Shaping an antibody interface for a DUF2283 protein

A surface that mixes charged, polar and hydrophobic groups poses a problem of balance: a binder must cover the nonpolar patches while compensating the polar groups for the water it displaces. The site considered here, on a DUF2283 domain-containing protein from Actinomycetes, presented such a mixture, mostly across strands and loops. An antibody Fv was mutated against it, and each candidate was compared with the reference, meaning the best design up to that point. All structures and binding outcomes were computational predictions, and none was measured.

Target sequence: MRLTYDREADAAYLMVVDNIGPGEAVRQVQVPDDESAVGQFILDFDANGKLLGMEVLFASDALPASAIADAEPR

Starting antibody: VH: EVKLLESGPGLVQPSQTLSLTCTVSGFSLSSYAVSWVRQPPGKGLEWIAAIYLKDKTKYNSALKSRLSINRDTSKSQVFLKMNSLQTEDTAIYFCTRDDVPYVPDYWGPGTMVTVSS VL: DIQMTQSPPSLSASLGDKVTITCQASQDTFLSLAWYQQKPGKAPRQLIRYNTQLELGTPSRFSGSGSGRDFSFSISNVASEDIASYYCLQYRGLLTFGAGTKLEIK

Structure prediction before any mutation:
Amino acid sequence: MRLTYDREADAAYLMVVDNIGPGEAVRQVQVPDDESAVGQFILDFDANGKLLGMEVLFASDALPASAIADAEPR
Amino acid sequence: EVKLLESGPGLVQPSQTLSLTCTVSGFSLSSYAVSWVRQPPGKGLEWIAAIYLKDKTKYNSALKSRLSINRDTSKSQVFLKMNSLQTEDTAIYFCTRDDVPYVPDYWGPGTMVTVSS
Amino acid sequence: DIQMTQSPPSLSASLGDKVTITCQASQDTFLSLAWYQQKPGKAPRQLIRYNTQLELGTPSRFSGSGSGRDFSFSISNVASEDIASYYCLQYRGLLTFGAGTKLEIK
């Protein structure tokens, strides 16, 4: 598992797998927005319903600063 | 049915400020982002700004100093301002509904803005 | 910012041909590549998102492929209604479109 962070977009991605091939991710699910939550979380699934990864939007608000600091730059 | 409709001044003079309104229906601004995309006559598409849930905003890097985007969720309206207009800002301006993880899926018909003396 | 290099800028095809348009990104766009069709005088229409997924109402003769930085869009069995300009869009970072490809039928 690895976390990448895009500073310009303020978006992070948590990879459950090392690589996602063409067409492997077939369904996205947004975690329902919650008034207490500060970010948005999107899950990517394969055709068998297995979790491939999670995108975190507005990641500087949504993740601890230590997690952002340890993330791979992208 | 999802609809977006742009409105604006049509003709403006250089150095003035452009004000555009996007009126939306068939979806809530609390659930979707809205972008502005422009297209100069005979040229390609250029994304210029977006407003997201909780009033987060992003701007095209080259235009950022001249842009301001706001919304009124209760009126289903998104507003774009662009300062210091020049003739190269002449374009059709579209607003778009952006679906998670924020990609345009519905477009308005666009409004033509001509910047000329 | 991620730059998108789209080619060719124009192409001419006969009815029934297969045509292919390419986009190359300056950085990995991951799962966030879309394709749009714009008919003359109209707003763009989304055909594909999520790299390869056809949107509802997109004819099956349209397809997208690719990963990483290199992507292709193909139209099999080109028809007269396919006369349009086609654009790729990356939406991993700040949104950037390719320069477009104008398709004409000869």
């Amino acid at each position: 598992m690895r976390l990448t962070y895009d500073r310009e977009a303020d978006a992070a991605y948590l990879m459950v797998v090392d690589n996602i091939g063409p067409g492997e991710a077939v369904r996205q699910v947004q975690v329902p927005d919650d008034e207490s939550a500060v970010g948005q979380f999107i899950l990517d699934f394969d055709a068998n319903g297995k979790l491939l990864g999670m995108e975190v939007l507005f990641a500087s608000d949504a993740l601890p600063a230590s997690a952002i600091a340890d993330a791979e730059p992208r | 049915e999802v609809k977006l409709l742009e409105s604006g001044p049509g003709l403006v003079q250089p150095s003035q400020t452009l004000s555009l309104t996007c009126t939306v229906s068939g979806f809530s601004l609390s659930s979707y982002a809205v972008s502005w995309v422009r297209q100069p006559p005979g040229k390609g598409l250029e994304w210029i700004a977006a407003i997201y849930l909780k009033d987060k905003t992003k701007y095209n890097s080259a235009l950022k100093s001249r842009l301001s985007i706001n919304r009124d969720t209760s009126k289903s309206q998104v507003f774009l301002k662009m300062n210091s207009l020049q003739t190269e800002d002449t374009a059709i301006y579209f607003c778009t509904r952006d679906d998670v993880p924020y990609v345009p899926d519905y477009w308005g018909p666009g409004t033509m803005v001509t910047v000329s003396s | 910012d991620i730059q998108m290099t789209q080619s060719p800028p124009s192409l001419s095809a006969s009815l029934g041909d297969k045509v292919t348009i390419t986009c190359q990104a300056s950085q990995d766009t991951f799962l966030s590549l879309a394709w749009y069709q714009q008919k003359p005088g109209k707003a763009p229409r989304q055909l594909i998102r999520y790299n390869t997924q056809l949107e509802l109402g997109t004819p099956s003769r349209f397809s997208g492929s690719g990963s990483g930085r290199d992507f292709s869009f193909s139209i099999s069995n080109v028809a007269s209604e396919d006369i349009a300009s086609y654009y790729c869009l990356q939406y991993r970072g700040l949104l950037t479109f390719g320069a477009g490809t104008k398709l004409e039928i000869k």

Antibody residues are labelled heavy or light, and numbering runs sequentially along each chain.

The first candidate carried heavy Val100Ile in CDR-H3, where the valine rested against target Gln30. Predicted binding was essentially unchanged. Isoleucine met the same glutamine, so its extra methylene group apparently found nothing useful to cover. The starting antibody remained the reference.

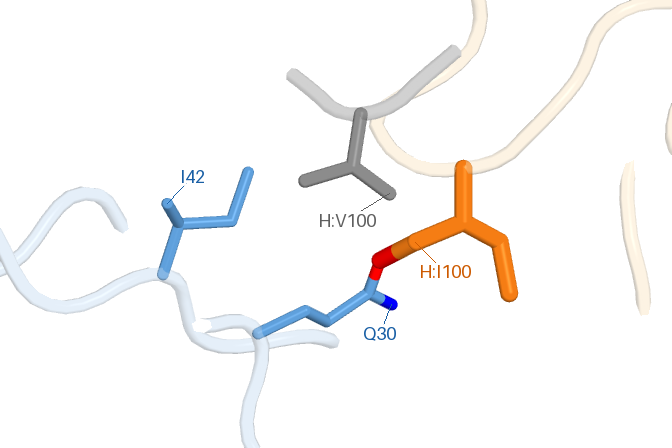
Heavy Val100Ile beside target Gln30 and Ile42, with the old side chain in gray, the new one in orange and target residues in blue. Dashes in these pictures mark polar contacts in a single prediction; the discussion ignores those that don't recur across predictions.

Heavy Lys56Leu replaced a CDR-H2 lysine that lay against target Phe58 and formed a salt bridge with target Asp61. The candidate ranked lower, and its position on the target could not be modelled reliably. Lysine offers both a hydrocarbon stem and a charged tip, which probably suited this pairing of a ring and an acid. Leucine could supply only the hydrocarbon.

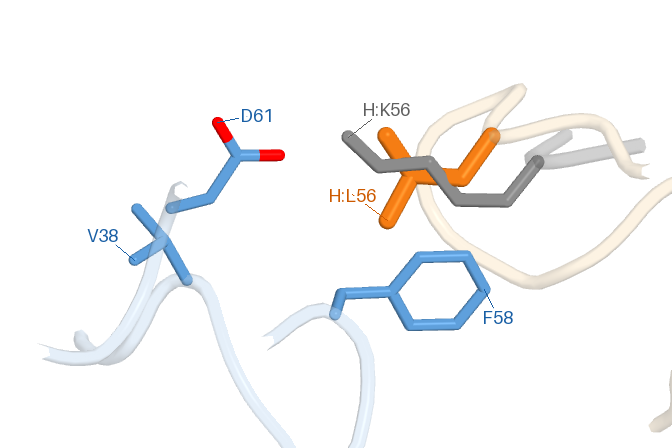
Heavy Lys56Leu with target Val38, Phe58 and Asp61.

Heavy Tyr52Asp, Leu53His and Lys54Asp altered CDR-H2 together. The tyrosine had contacted target Phe58, the leucine had grazed target Asp33 and Gln40, and the lysine had paired with Asp33 while hydrogen bonding to the backbone of target Ala37. Predicted binding was greatly reduced, and no dependable arrangement of the complex emerged. Placing acids near Asp33 and removing an aromatic contact were both plausible causes, although their effects could not be separated.

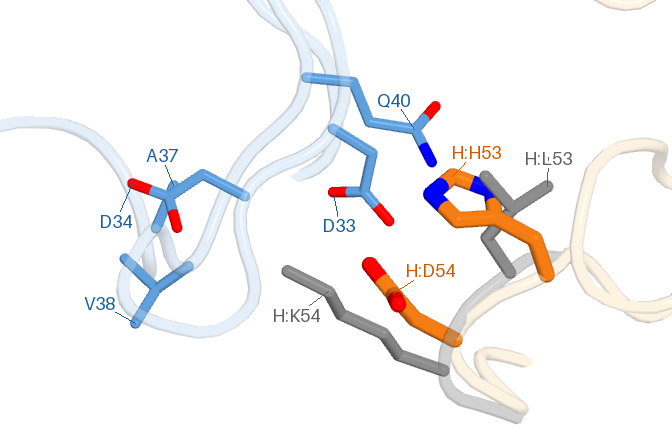
Heavy Lys54Asp and Leu53His, overlaid on the reference pose, with target Asp33, Asp34, Ala37, Val38 and Gln40.

In CDR-L2, light Gln53Trp exchanged a glutamine that hydrogen bonded to the backbone of target Val26. This mutation was expected to reduce affinity. The complex could not be placed with confidence, so the reason remained uncertain, but a rigid indole may have fitted poorly where a flexible amide had reached the main chain.

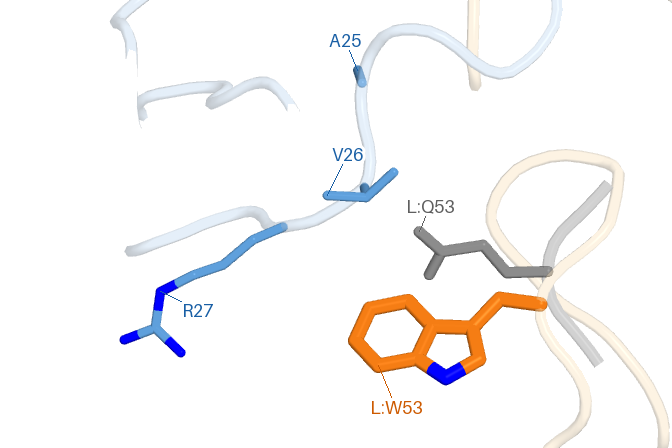
Light Gln53Trp with target Ala25, Val26 and Arg27.

The next candidate combined heavy Val100Asp with light Thr29Ile and Ser32Arg in CDR-L1. The valine had touched target Gln30, whereas neither light residue made a consistent contact. This candidate ranked higher and became the reference, with all three mutations carried forward.

Light Arg32 hydrogen bonded to target Gln28 and formed salt bridges with target Asp44 and Glu55, and light Arg92 also paired with Glu55. Heavy Asp100 only brushed Gln30, and light Ile29 had no regular partner. The long, positive arginine, reaching acids that serine could not, offered the likeliest explanation, although this comparison did not isolate it.

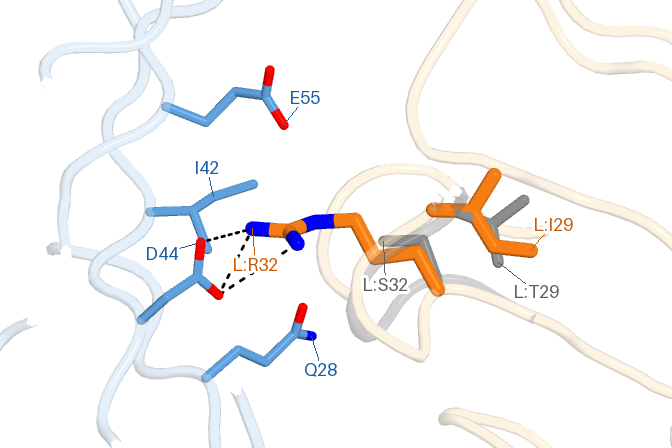
Light Ser32Arg and Thr29Ile with target Gln28, Ile42, Asp44 and Glu55, the earlier antibody overlaid on the candidate's pose.

Heavy Asp100Tyr and Pro101Ser were then tested with light Gln27Asp. The aspartate had skimmed target Gln30, the proline had sat against target Ile42, and the glutamine had just reached target Arg74. The combination ranked worse.

Heavy Tyr100 contacted target Gln30, Asp33 and Gln40 and hydrogen bonded to the target backbone at Val31 and Asp33. Heavy Ser101 bonded to Gln30, while light Asp27 stayed marginal. However, the proline's contact with Ile42 disappeared, as did hydrogen bonds from light Tyr50 to the backbone of target Arg27 and Gln28. These losses may have outweighed the new contacts.

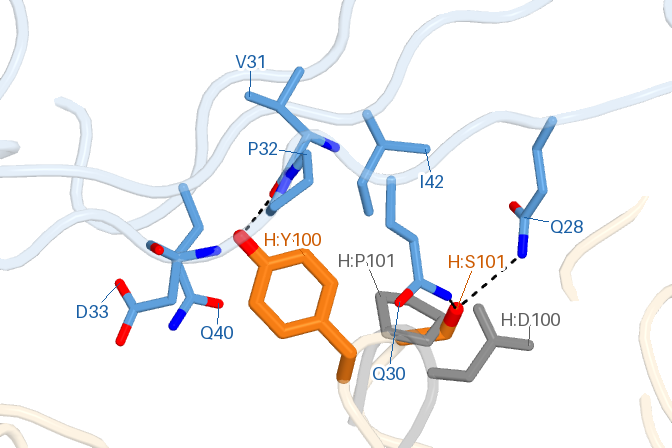
Heavy Asp100Tyr and Pro101Ser with target Gln28, Gln30, Val31, Asp33, Gln40 and Ile42.

Heavy Asp100Val and light Arg32Ser restored two starting residues. In the reference, the aspartate hardly met target Gln30, while the arginine engaged target Gln28, Asp44 and Glu55. Predicted binding was reduced. Valine settled against Gln30 again, but serine made no lasting contact, and light Tyr50 lost its backbone hydrogen bonds. Because light Ile29 was still present, that mutation alone appeared insufficient to explain the earlier gain.

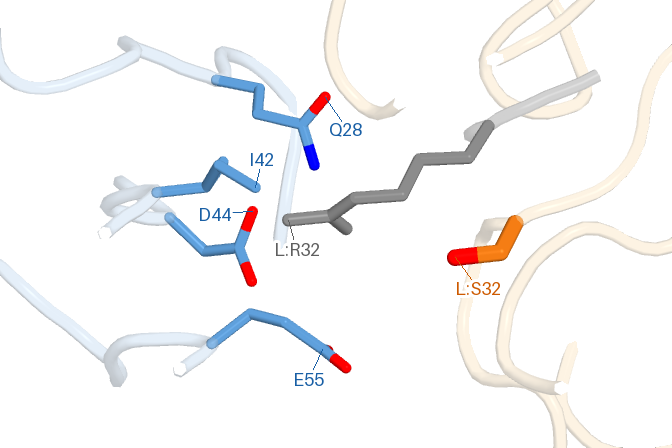
Light Arg32Ser with target Gln28, Ile42, Asp44 and Glu55.

Heavy Tyr102Phe in CDR-H3 was paired with light Thr52Ser in CDR-L2. The tyrosine had lain against target Gln40 and Leu57 and hydrogen bonded to Gln40, while the threonine had no stable target partner. Predicted binding was improved, and both mutations passed into the reference.

Phenylalanine kept the packing without the hydrogen bond, light Ser52 remained unengaged, and light Arg32 lost its salt bridge to target Glu55. The hydroxyl group thus seemed dispensable, but the contacts did not explain the improvement.

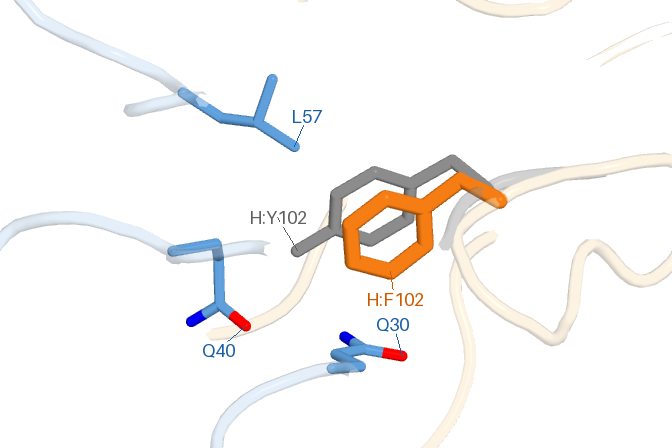
Heavy Tyr102Phe with target Gln30, Gln40 and Leu57.

Another candidate carried light Leu31Ala, Arg32Tyr and Leu95Tyr. Light Leu31 had covered target Val26, the arginine had bonded to target Gln28 and paired with target Asp44, and light Leu95 in CDR-L3 had made no persistent contact. The candidate ranked far lower.

Light Tyr32 packed against and hydrogen bonded to both Gln28 and Asp44, but it offered no positive charge. The alanine scarcely reached target Ala25, and light Tyr95 found no partner. Losing a salt bridge and hydrophobic bulk together probably cost more than the neutral ring returned.

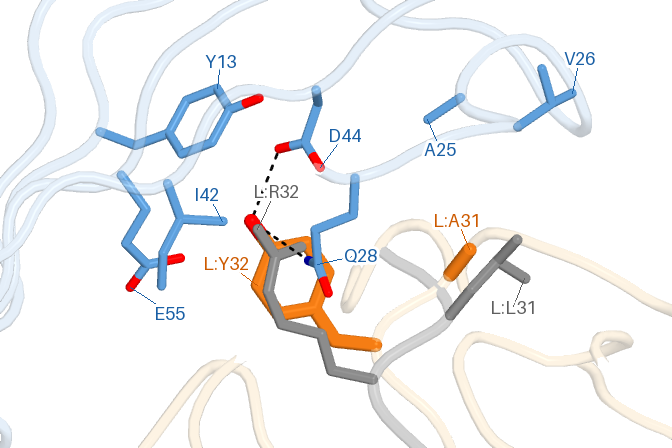
Light Arg32Tyr and Leu31Ala with target Ala25, Val26, Gln28, Asp44 and Glu55.

Heavy Phe102Trp and light Leu31Ile changed the ring lying on target Gln40 and Leu57 and the leucine lying on target Val26. The ranking hardly moved, and the reference was retained. Tryptophan packed against and hydrogen bonded to Gln40 but left Leu57, while isoleucine spread across target Val26, Arg27 and Gln28. Light Arg32 regained target Glu55, whereas light Tyr50 lost contacts with Val26 and Arg27. Gains and losses may have roughly cancelled.

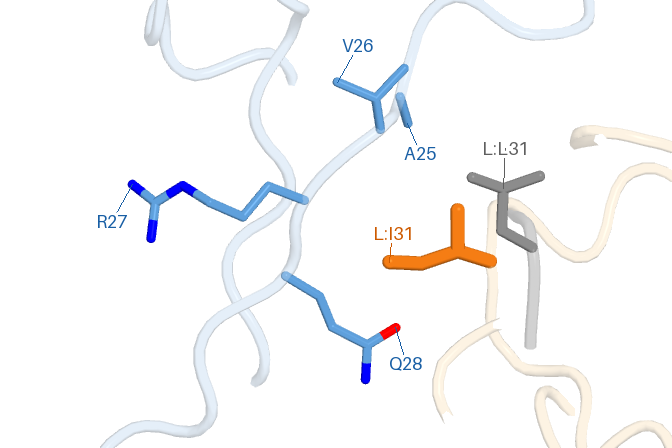
Light Leu31Ile with target Ala25, Val26, Arg27 and Gln28.

Heavy Thr57Val in CDR-H2 accompanied light Arg92Lys in CDR-L3. The threonine had glancing contact with target Phe58. The arginine formed a salt bridge with target Glu55 and lay against target Arg74 despite their like charges. Together the mutations were expected to reduce affinity sharply.

Lysine preserved the salt bridge but no longer met Arg74, and valine made no regular contact. Flat guanidinium groups can stack on one another, so the two arginines may have interacted favorably. The heavy mutation could equally have disturbed its loop, and the contacts did not settle the cause.

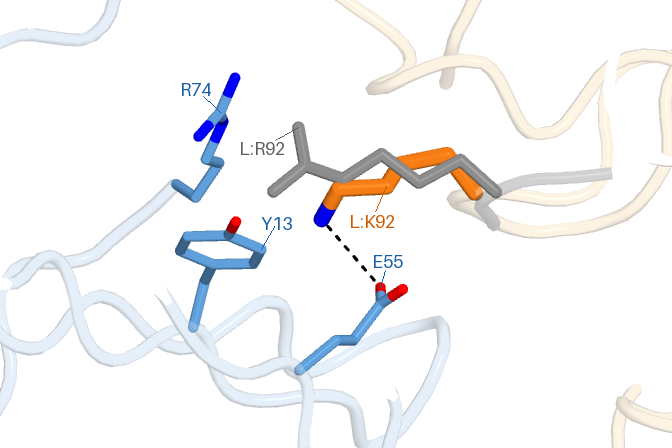
Light Arg92Lys with target Tyr13, Glu55 and Arg74.

Heavy Phe102Ser, tested alone, removed the ring that contacted target Gln40 and Leu57. Predicted binding was about the same, and phenylalanine stayed in the reference. Serine did not engage the target, but neighboring heavy Pro101 took up both contacts. This compensation may explain why such a large change in size was tolerated.

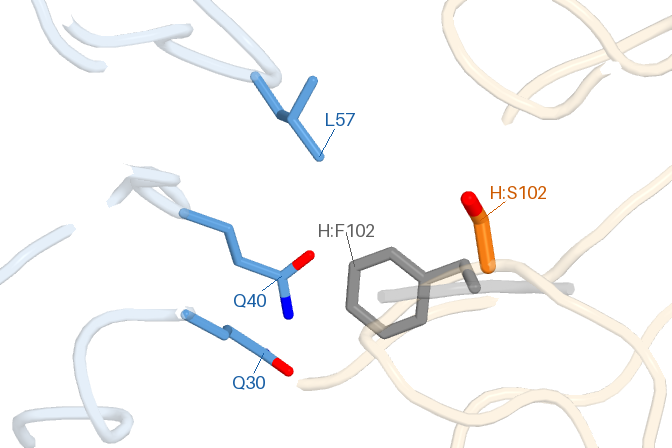
Heavy Phe102Ser with target Gln30, Gln40 and Leu57.

Heavy Lys58Arg replaced a CDR-H2 lysine that rested on target Phe58. The mutation was expected to enhance affinity, and this candidate became the reference. Arginine kept the Phe58 contact and hydrogen bonded to the backbone of target Ala9. Elsewhere, heavy Lys54 gained contact with target Glu35, and heavy Pro101 with target Gln28.

Here a single mutation accounted for the gain. Lysine had also reached Ala9 in the starting complex, so the hydrogen bond was an incomplete explanation. The broader guanidinium group may have served the backbone and the ring together more effectively.

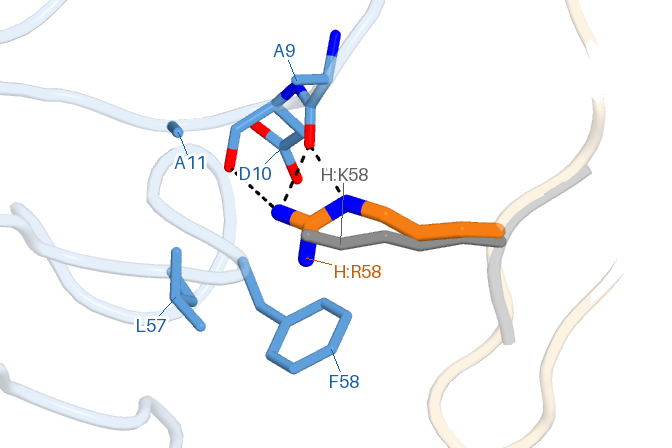
Heavy Lys58Arg with target Ala9, Asp10, Ala11, Leu57 and Phe58.

Heavy Arg58Lys and Asp100Val were next combined with light Arg32Asn. The heavy arginine had contacted target Ala9 and Phe58, the aspartate had grazed target Gln28 and Gln30, and the light arginine had paired with target Asp44. This candidate ranked much worse. Lysine held Ala9 but lost Phe58, valine returned to Gln30, and asparagine only skirted target Glu55. Reversing the preceding gain while removing the Asp44 salt bridge probably compounded the loss.

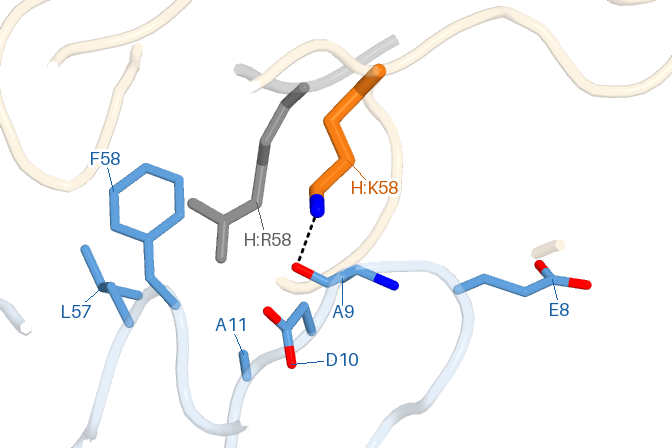
Heavy Arg58Lys with target Glu8, Ala9, Asp10, Ala11, Leu57 and Phe58.

Heavy Leu53Pro, Arg58Lys and Asp100Glu formed another combination. The leucine had leaned on target Asp33, the arginine had spanned target Ala9 and Phe58, and the aspartate had lightly touched target Gln28 and Gln30. Predicted binding was reduced. Proline lost the Asp33 contact, lysine kept both of arginine's partners, and glutamate remained peripheral. The return to lysine could have sufficed, although proline may also have constrained the loop unfavorably.

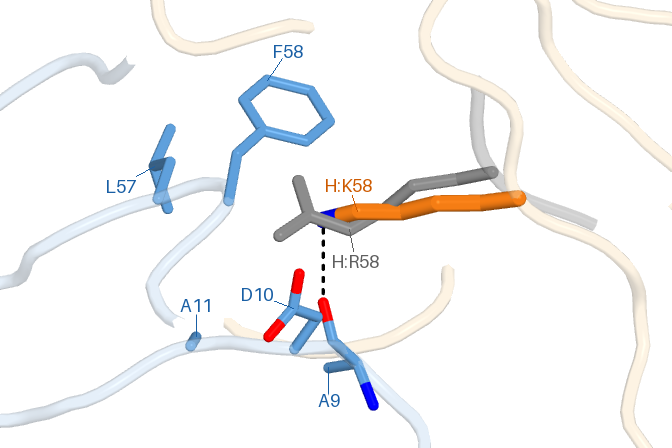
Heavy Arg58Lys with target Ala9, Asp10, Ala11, Leu57 and Phe58.

Light Arg32Asn was then examined by itself, replacing the salt-bridge partner of target Asp44. The candidate ranked lower. Asparagine hydrogen bonded to target Gln28 and light Phe30 came against Asp44, but the salt bridge was gone, and heavy Pro101 lost contact with Gln28. This isolated the value of light Arg32 and suggested that a short, neutral amide could not replace its reach and charge.

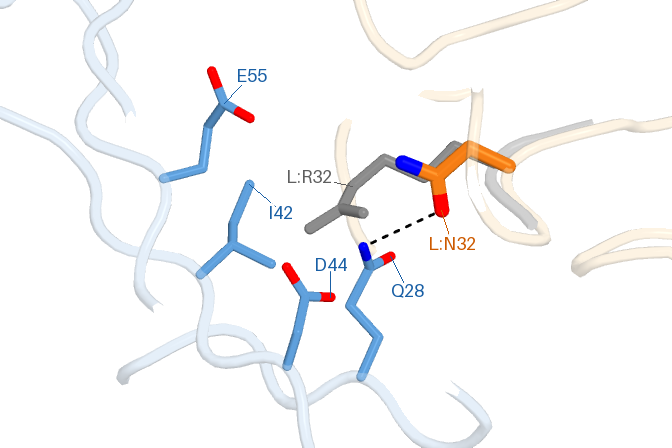
Light Arg32Asn with target Gln28, Ile42, Asp44 and Glu55.

Heavy Arg58Val and Asp100Tyr changed the arginine at target Ala9 and Phe58 and the aspartate at the edge of target Gln28 and Gln30. A large reduction in predicted binding followed. Valine made only faint contact with target Glu8. Tyrosine packed against target Gln30 and Gln40 and formed hydrogen bonds with Gln30 and the backbone of target Phe41, but heavy Leu53 and Lys54 lost their hold on target Asp33. A weakened CDR-H2 interface was the likely cause, and either mutation could have contributed.

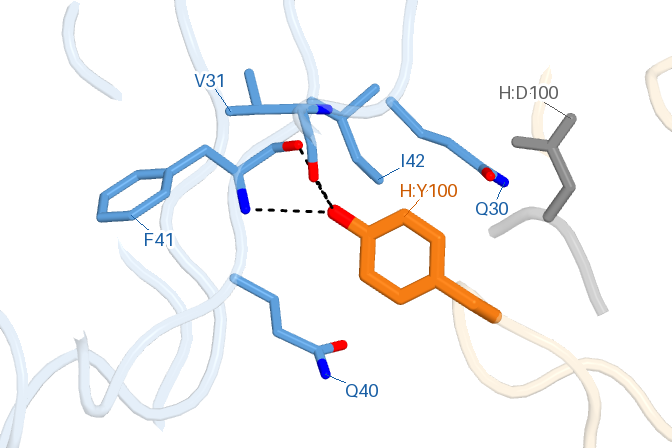
Heavy Asp100Tyr with target Gln30, Val31, Gln40, Phe41 and Ile42.

The best design overall was therefore the reference established by heavy Lys58Arg. It also carried heavy Val100Asp and Tyr102Phe and light Thr29Ile, Ser32Arg and Thr52Ser. It ranked far better than the starting antibody, and its interface was predicted with moderate confidence.

Final antibody: VH: EVKLLESGPGLVQPSQTLSLTCTVSGFSLSSYAVSWVRQPPGKGLEWIAAIYLKDKTRYNSALKSRLSINRDTSKSQVFLKMNSLQTEDTAIYFCTRDDDPFVPDYWGPGTMVTVSS VL: DIQMTQSPPSLSASLGDKVTITCQASQDIFLRLAWYQQKPGKAPRQLIRYNSQLELGTPSRFSGSGSGRDFSFSISNVASEDIASYYCLQYRGLLTFGAGTKLEIK

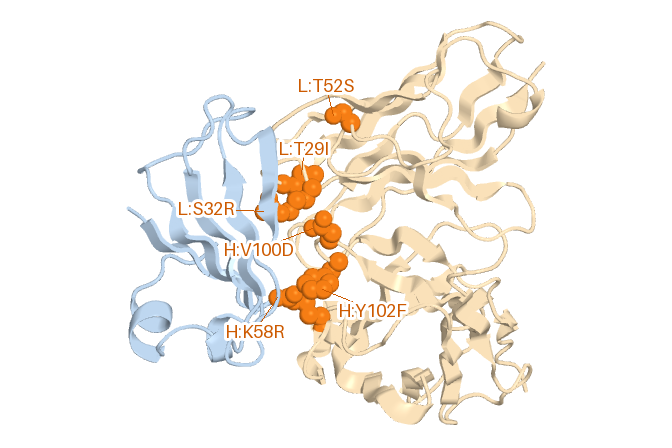
The final complex, with the target in pale blue, the antibody in pale orange and the side chains that differ from the start as orange spheres.

The predictions favored long, positive side chains facing the target's acids: light Arg32 at Asp44, light Arg92 at Glu55, heavy Lys54 at Asp33 and heavy Lys56 at Asp61. They also preferred arginine to lysine at heavy position 58, beside target Ala9 and Phe58. Single mutations supported light Arg32, heavy Lys56 and heavy Arg58, whereas the evidence for the others came from combinations. Around these charges, modelled packing came from heavy Tyr52 on target Phe58, heavy Pro101 on target Ile42, light Phe30 on target Tyr13 and Ile20, and light Leu31 and Tyr50 along the target strand beginning at Val26. Heavy position 102 tolerated both large and small side chains.

The predictions disfavored the neutral replacements tried at light 32 and heavy 56, and tryptophan at light 53. Combinations that put acids at heavy 52 and 54, tyrosine at heavy 100 or lysine at light 92 also ranked lower. On this target, additional contacts were not expected to help when they came at the expense of the established charge pairs and packing.